Mutating a minibinder against an Actinomyces DUF6318 protein

The starting design was an 80-residue helical minibinder, modelled with its first, third and fourth helices against a DUF6318 domain-containing protein from Actinomyces. Every structure and binding outcome here was predicted by computer, and none was measured.

Target sequence: MDEESARGATGSVQYFLELYRYAYMTGDTTELAAMSEDGCVFCNSVVDRVNQLHKDGGWAQKWDQTVTNVRYYDKLEGYDYSRIEATIDYGEMTSYSGGTWKATTVPPTEGQKIRFAIRYTNGRWMIREGEVLS

Starting binder: NDFRRLAREILDVFDEVRRRDPRAKAADYLEALERFIERKEGEEREAAEALLRQLKDLSEDEFFAFYRNLRRNRPNLEAN

Here is the predicted structure of the unmutated complex.
Amino acid sequence: MDEESARGATGSVQYFLELYRYAYMTGDTTELAAMSEDGCVFCNSVVDRVNQLHKDGGWAQKWDQTVTNVRYYDKLEGYDYSRIEATIDYGEMTSYSGGTWKATTVPPTEGQKIRFAIRYTNGRWMIREGEVLS
Amino acid sequence: NDFRRLAREILDVFDEVRRRDPRAKAADYLEALERFIERKEGEEREAAEALLRQLKDLSEDEFFAFYRNLRRNRPNLEAN
């Protein structure tokens, strides 16, 4: 969503979460990185993990994920970014390590909360940072 | 236990499909992978079947993103 509004920001975070899963499935981090600010530690960590997984032929199974709640917080005085808290249910996640194709399975997680710092820049929302709260 | 060789063989199967028909659909690649798997046994067959199940769940665009990335990483699959 390219609107400078709470709806546009919410859509952008949901799209980021779709790109997160897409990157793990395919190894293609291009679109995820394109909506991430250079200083986003969370985003860079994801890119690095995906690249590490895929460089030797590893891959991740598509997992179930559902955004069950999203709350938008407008910019605070003196700050140039907004915040979104997303609540997400994740199904079982299985990945196959590079080189060995050993399966590693993470059990389902319900109600995981992630806070995103986002800002509208040049006609679109950019992820400034992400933080797993629970 | 070193499945880098298996991944290289699968990439070779895909590259042959692409070479014969640059406009081949993901389904054509998956058909070729199925035939490759028929010639495998044991752990290699099991691993290749796991990958096939994943690739069958991908959209056309997702499959080709996976394939391009595997091609890009080919040098790492040839390591000792």

Binder F3, L6, I10, A47 and L51 gathered around target W101, while binder R4 formed a salt bridge with target D56. On helix 3, A50, L51 and Q54 covered the target's W59. Helix 4 ran from binder E62, beside target Y22, past the target's T26 and G27 to binder N73 and N76, which hydrogen-bonded to the backbone of target H54 and K55. All mutations below are in the binder.

Trial 1. D2H, A7F, A65L and F66L together were predicted to be severely damaging. The binder's A65 and F66 had rested on target T26, with F66 also reaching target W59. The variant could not be placed reliably, so no single mutation could be blamed.

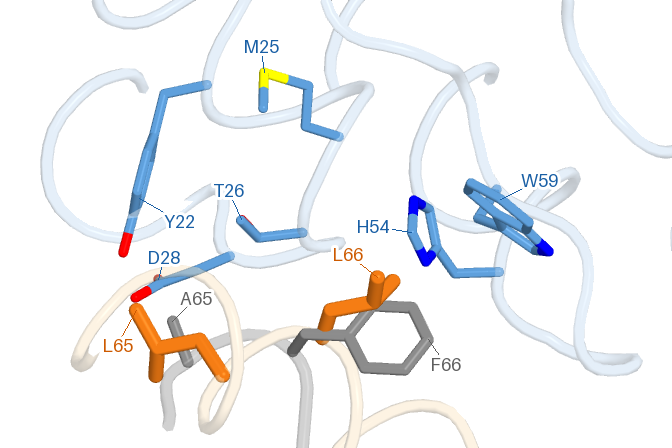
Binder F66L and A65L near target T26 and W59, with old side chains in gray, new ones in orange and target residues in blue. Each close-up shows one of several predicted models, with close polar atoms joined by dashes; the text follows the consensus of the predictions, so the two can differ.

Trial 2. A7G, in helix 1, was predicted to be tolerated, with no real change. The alanine had only grazed target W101 and glycine made no lasting contact, so the methyl group probably contributed little. The starting design remained the running best.

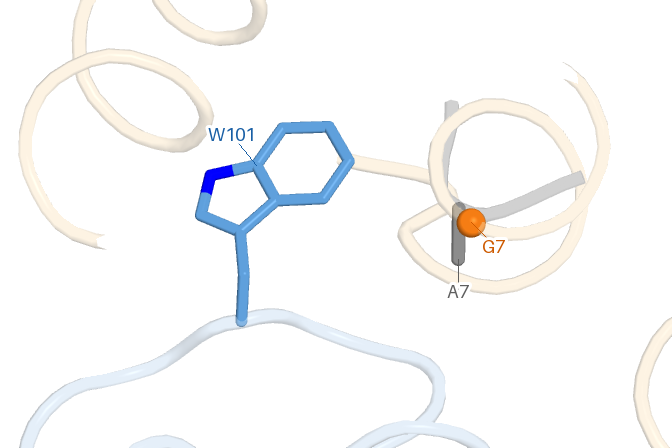
Binder A7G beside target W101.

Trial 3. With A26R and L58F, the design was expected to be a stronger binder and became the running best. Binder position 26, in helix 2, stayed off the interface. In the loop after helix 3, L58 had just brushed target M25, whereas F58 lay against target M25 and T26. The larger hydrophobic surface was the likelier source of the gain, though it was not tested alone. Binder F3 lost its backbone hydrogen bond to target G99.

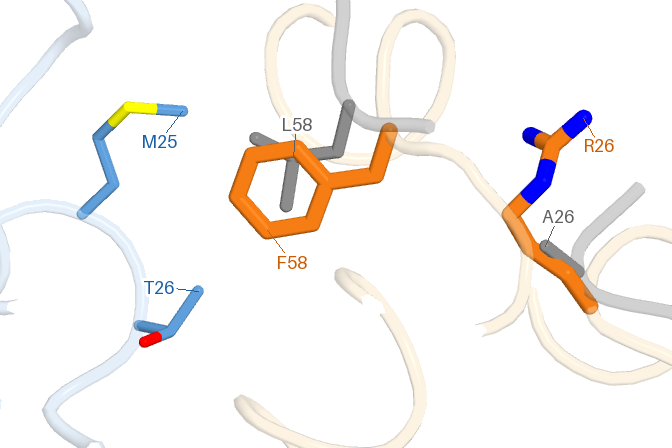
Binder L58F and A26R, shown with target M25 and T26.

Trial 4. N69D alone was predicted to be highly damaging. The binder's asparagine, in helix 4, had sat against target G27, and with aspartate no dependable binding mode emerged. The two are similar in shape, so a new negative charge close to target D28 was a plausible cause.

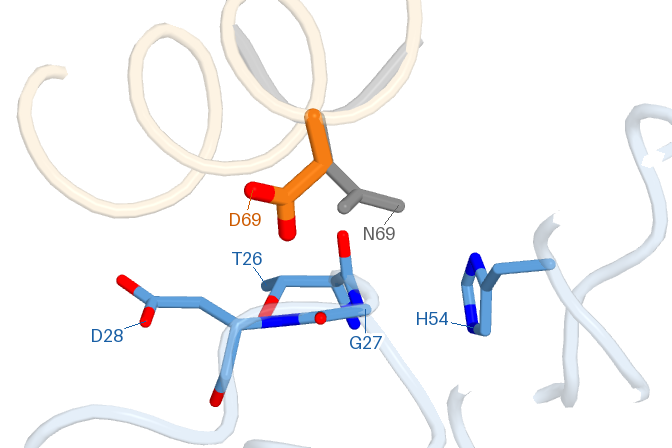
Binder N69D overlaid on the earlier design's pose, near target G27 and D28.

Trial 5. Combining Q54F, F58L, N69F and N76R gave what was expected to be a weaker binder. Binder F54 reached target M25 but gave up glutamine's hydrogen bonds to the backbone of target A60 and K62, and L58 retreated from target M25 and T26. Binder F69 added contact with target D28, while R76 stayed on target K55. Several of these changes could have contributed.

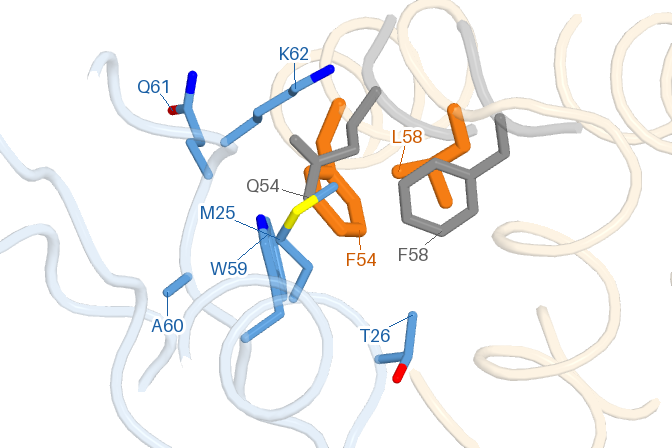
Binder Q54F and F58L among target M25, T26, W59 and Q61.

Trial 6. L6Y, L51Y, F58D and A65L were predicted to do heavy damage, leaving no trustworthy complex. These binder positions had touched target W101, W59, M25 and T26. Putting a charge against methionine or crowding the tryptophans might have hurt, but the effects could not be separated.

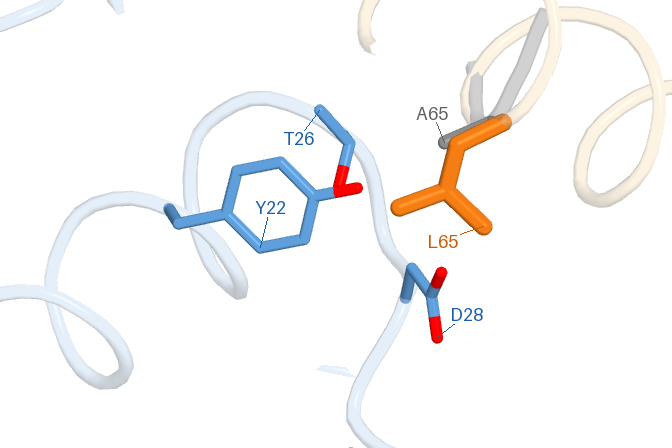
Binder A65L superimposed on the earlier design's pose, near target Y22, T26 and D28.

Trial 7. The variant carrying F3M, A48M, A50L and E62L was expected to be a much weaker binder. Binder M3 kept target T100 and W101, M48 skimmed W101, L50 added target W59, and L62 added target T26. The contacts did not explain the loss, a reminder that more hydrophobic contact need not mean a better fit.

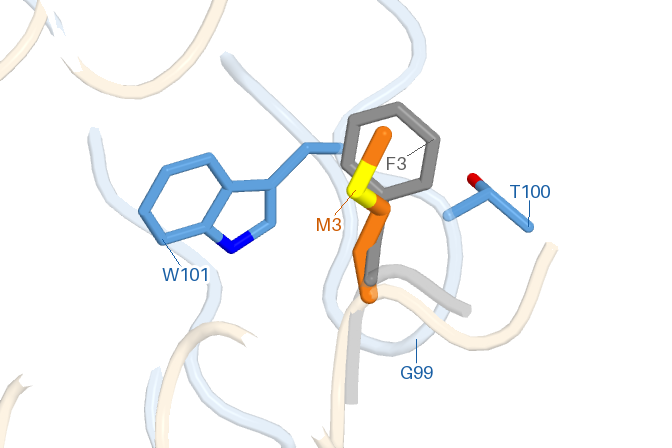
Binder F3M with target G99, T100 and W101.

Trial 8. N69L with L70N was predicted to be very damaging. Binder L69 touched target H54 as well as G27, and N70 came just within reach of target G57. Further along, binder N73 lost its hydrogen bond to the target H54 backbone and its contact with target K55, suggesting that the pair had disturbed the seating of helix 4.

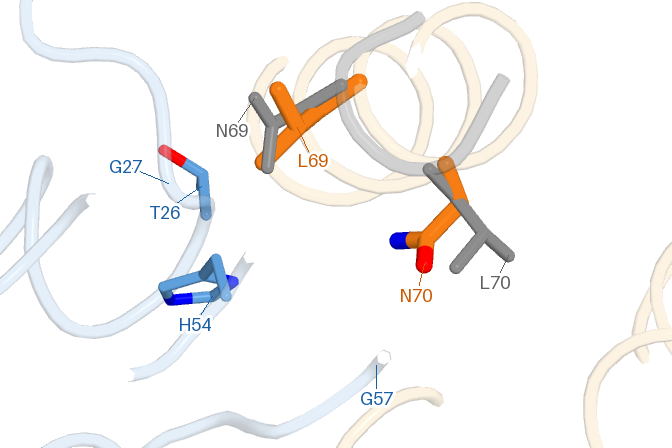
Binder N69L and L70N near target G27, H54 and G57.

Trial 9. A far weaker binder was expected from R4G, A50S, E62R and R72H, and its position on the target was uncertain. Glycine removed the side chain that had paired with target D56, serine put a polar group where alanine had met target Y96, and the charge beside target Y22 was reversed. Binder R72 had been peripheral. Any of the first three could have mattered.

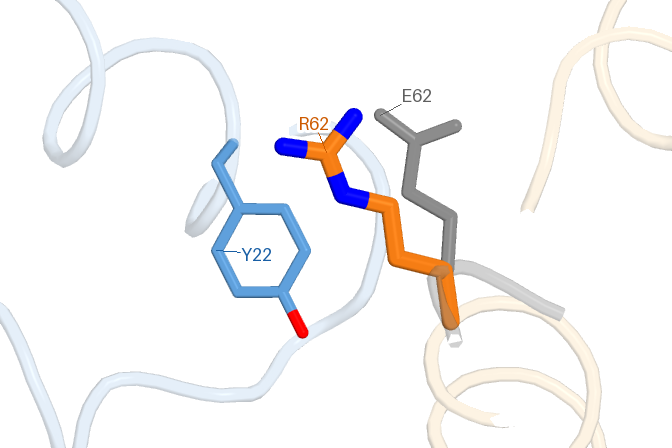
Binder E62R beside target Y22.

Trial 10. L51M and F66L were predicted to be tolerated, leaving the running best unchanged. The flexible binder M51 spanned target W59 and W101, and L66 held phenylalanine's place on target T26, although binder Q54 lost its hydrogen bonds to the target backbone. Position 66 apparently did not require a ring, so F66L alone was unlikely to explain trial 1.

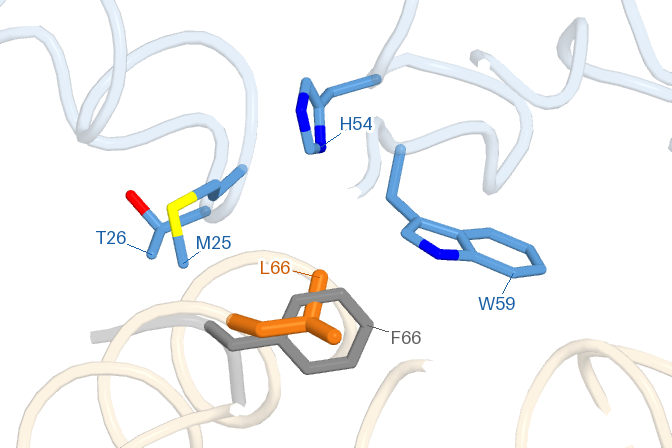
Binder F66L with target M25, T26, H54 and W59.

Trial 11. Together, L51W, A65N, F66Y and L77K were predicted to be strongly damaging. Binder W51 and Y66 kept their partners, target W59 and T26. Binder N65 traded contact with T26 for a hydrogen bond to target Y22, and K77 let go of target D56 despite their opposite charges. Those lost contacts or tryptophan's bulk could have been responsible.

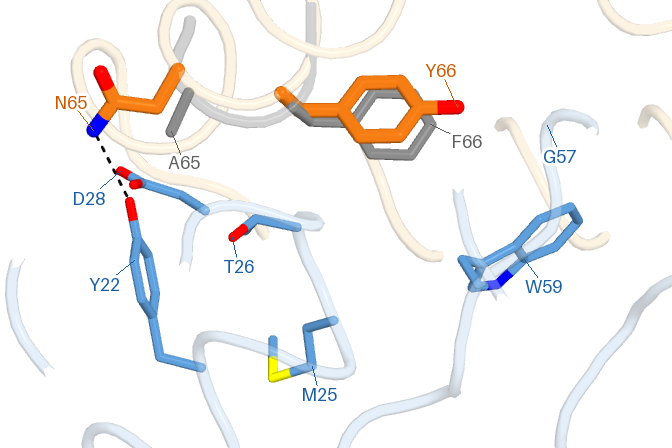
Binder F66Y and A65N near target Y22, T26 and D28.

Trial 12. On its own, N69F was expected to make a weaker binder. The ring touched target G27 and D28, and binder R68 gained a salt bridge to D28, so added contacts again failed to help. Taken with trials 4 and 8, this suggested that the site suited a compact, neutral, polar side chain.

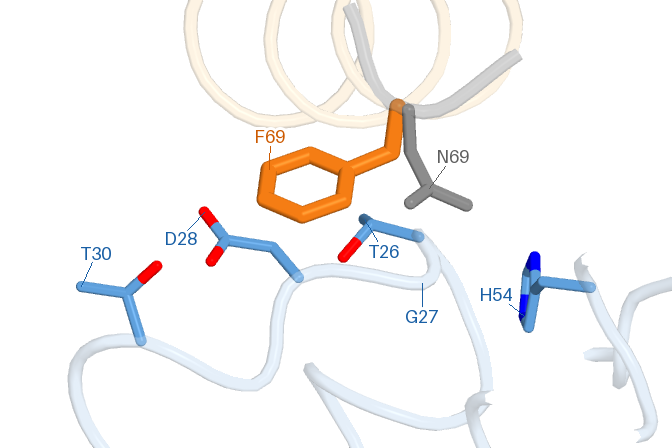
Binder N69F beside target G27 and D28.

Trial 13. L6V plus A65P was predicted to be tolerated, with no clear gain, and was not kept. The shorter binder V6 withdrew from target W101. Binder P65 shifted from target T26 to Y22 and D28, and the backbone of binder D61 hydrogen-bonded to Y22. Proline often fits near the start of a helix, which may explain its acceptance here.

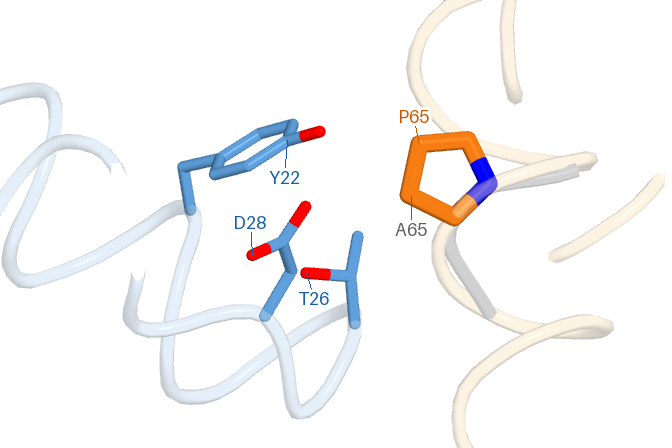
Binder A65P with target Y22, T26 and D28.

Trial 14. A47W was predicted to be advantageous and gave the new running best. Alanine on helix 3 had touched target W101. Tryptophan instead lay against target G57, W59 and Y96 and hydrogen-bonded to the backbone of target S97. Its broad ring and polar NH probably suited this aromatic patch edged by exposed backbone.

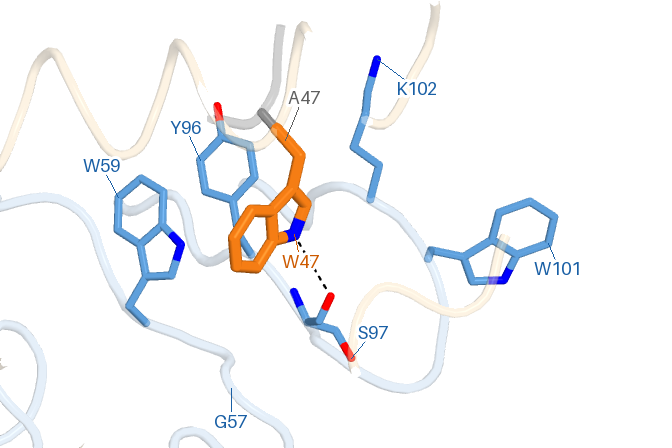
Binder A47W among target G57, W59, Y96, S97 and W101.

Trial 15. R4K, W47N, Q54I and L70T were collectively predicted to be damaging. Binder K4 touched target D56 without the salt bridge, and N47 fell back to target W101. Binder I54 lost target W59 and the hydrogen bonds to the target backbone, while T70 made no lasting contact. Thinner coverage of W59, which binder A50 also left, was one possible reason.

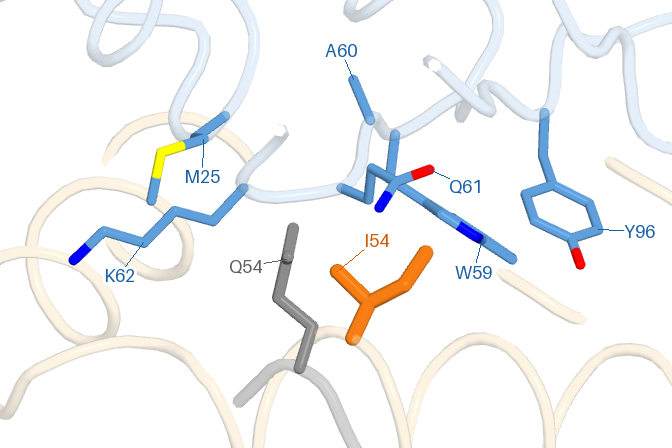
Binder Q54I near target W59, A60, Q61 and Y96.

Trial 16. With N1Q and F66Y, predicted binding was essentially unchanged, and the running best stood. The binder's first residue remained at the fringe, moving from target T100 to G99. Binder Y66 kept target T26 but not W59, a loss that seemed to be tolerated.

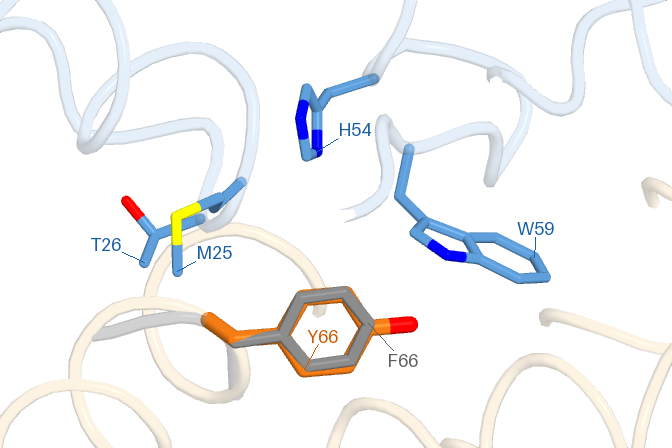
Binder F66Y near target T26 and W59.

Trial 17. N1Q, W47A, Q54A and F66Y yielded what was expected to be a stronger binder, and all were carried forward. Binder A47 returned to target W101, A54 kept target W59 and Q61 without glutamine's hydrogen bonds, and binder F3 regained its backbone bond to target G99. Binder Q1 stayed marginal and Y66 rested on target T26. Since N1Q and F66Y had been neutral together, the comparison pointed to the two alanines. Smaller side chains may have let helix 3 settle better, but Q54A was never tested alone.

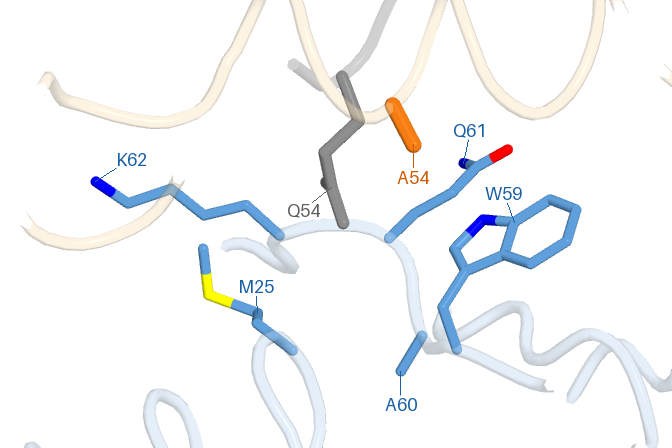
Binder Q54A beside target W59 and Q61.

Trial 18. Q1N and Y66K were predicted to be tolerated, without improving on the running best. The binder's first residue still only skirted target G99 and T100. Binder K66 kept target T26, presumably through its hydrocarbon stem, and hydrogen-bonded to target H54 and the G58 backbone. Binder A54 lost target Q61, which may have offset these bonds.

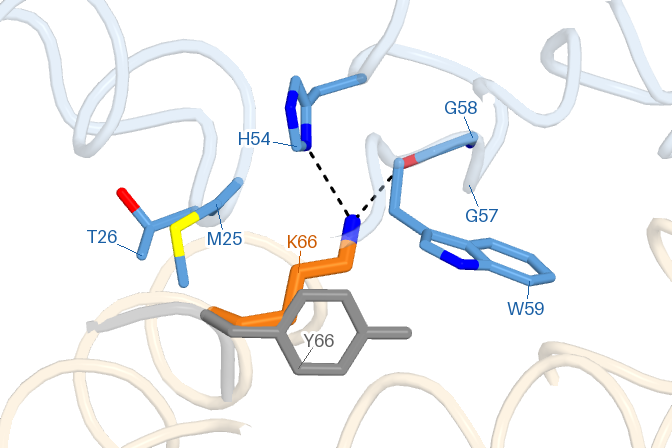
Binder Y66K with target T26, H54 and G58.

Trial 19. The pairing of A54F and N69F was expected to produce a far weaker binder. Binder F54 extended beyond target W59 and Q61 to T94 and Y96, and F69 again reached target D28. N69F alone had been less damaging in an earlier design, so bulk at binder position 54 may have added to the penalty.

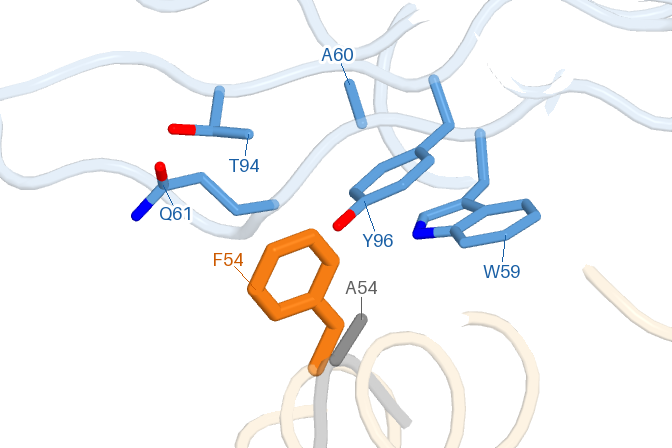
Binder A54F among target W59, Q61, T94 and Y96.

The best design overall came from trial 17. It differed from the start by N1Q, A26R, Q54A, L58F and F66Y, and was expected to be a much stronger binder, with a confidently modelled interface.

Final binder: QDFRRLAREILDVFDEVRRRDPRAKRADYLEALERFIERKEGEEREAAEALLRALKDFSEDEFFAYYRNLRRNRPNLEAN

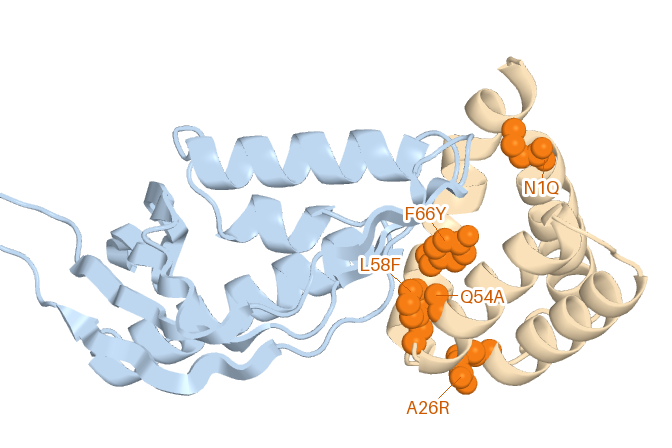
The final complex, with the target in pale blue, the binder in pale orange and side chains that differ from the start as orange spheres.

Overall, the predictions favored nonpolar cover for the target's aromatic residues: binder F3, L6 and A47 on target W101, A50 on target Y96, and leucine or methionine at 51 with alanine at 54 on target W59. Tryptophan at binder position 47 helped alongside Q54, but the best design had alanine at both. Phenylalanine at 58 appeared to suit target M25.

On helix 4, the predictions favored neutral N69 against target G27, a compact residue at 65, and keeping N73 and N76 bonded to the target backbone. Binder position 66, on target T26, accepted aromatic, aliphatic or lysine side chains. Binder R4 by target D56, and E62, which finished on target Y22 and in a salt bridge with target K62, seemed worth retaining, though neither was mutated alone. The clearest things to avoid were aspartate or phenylalanine at binder position 69. Large hydrophobic residues at 54 and leucine at 65 were also suspect, but appeared only alongside other mutations.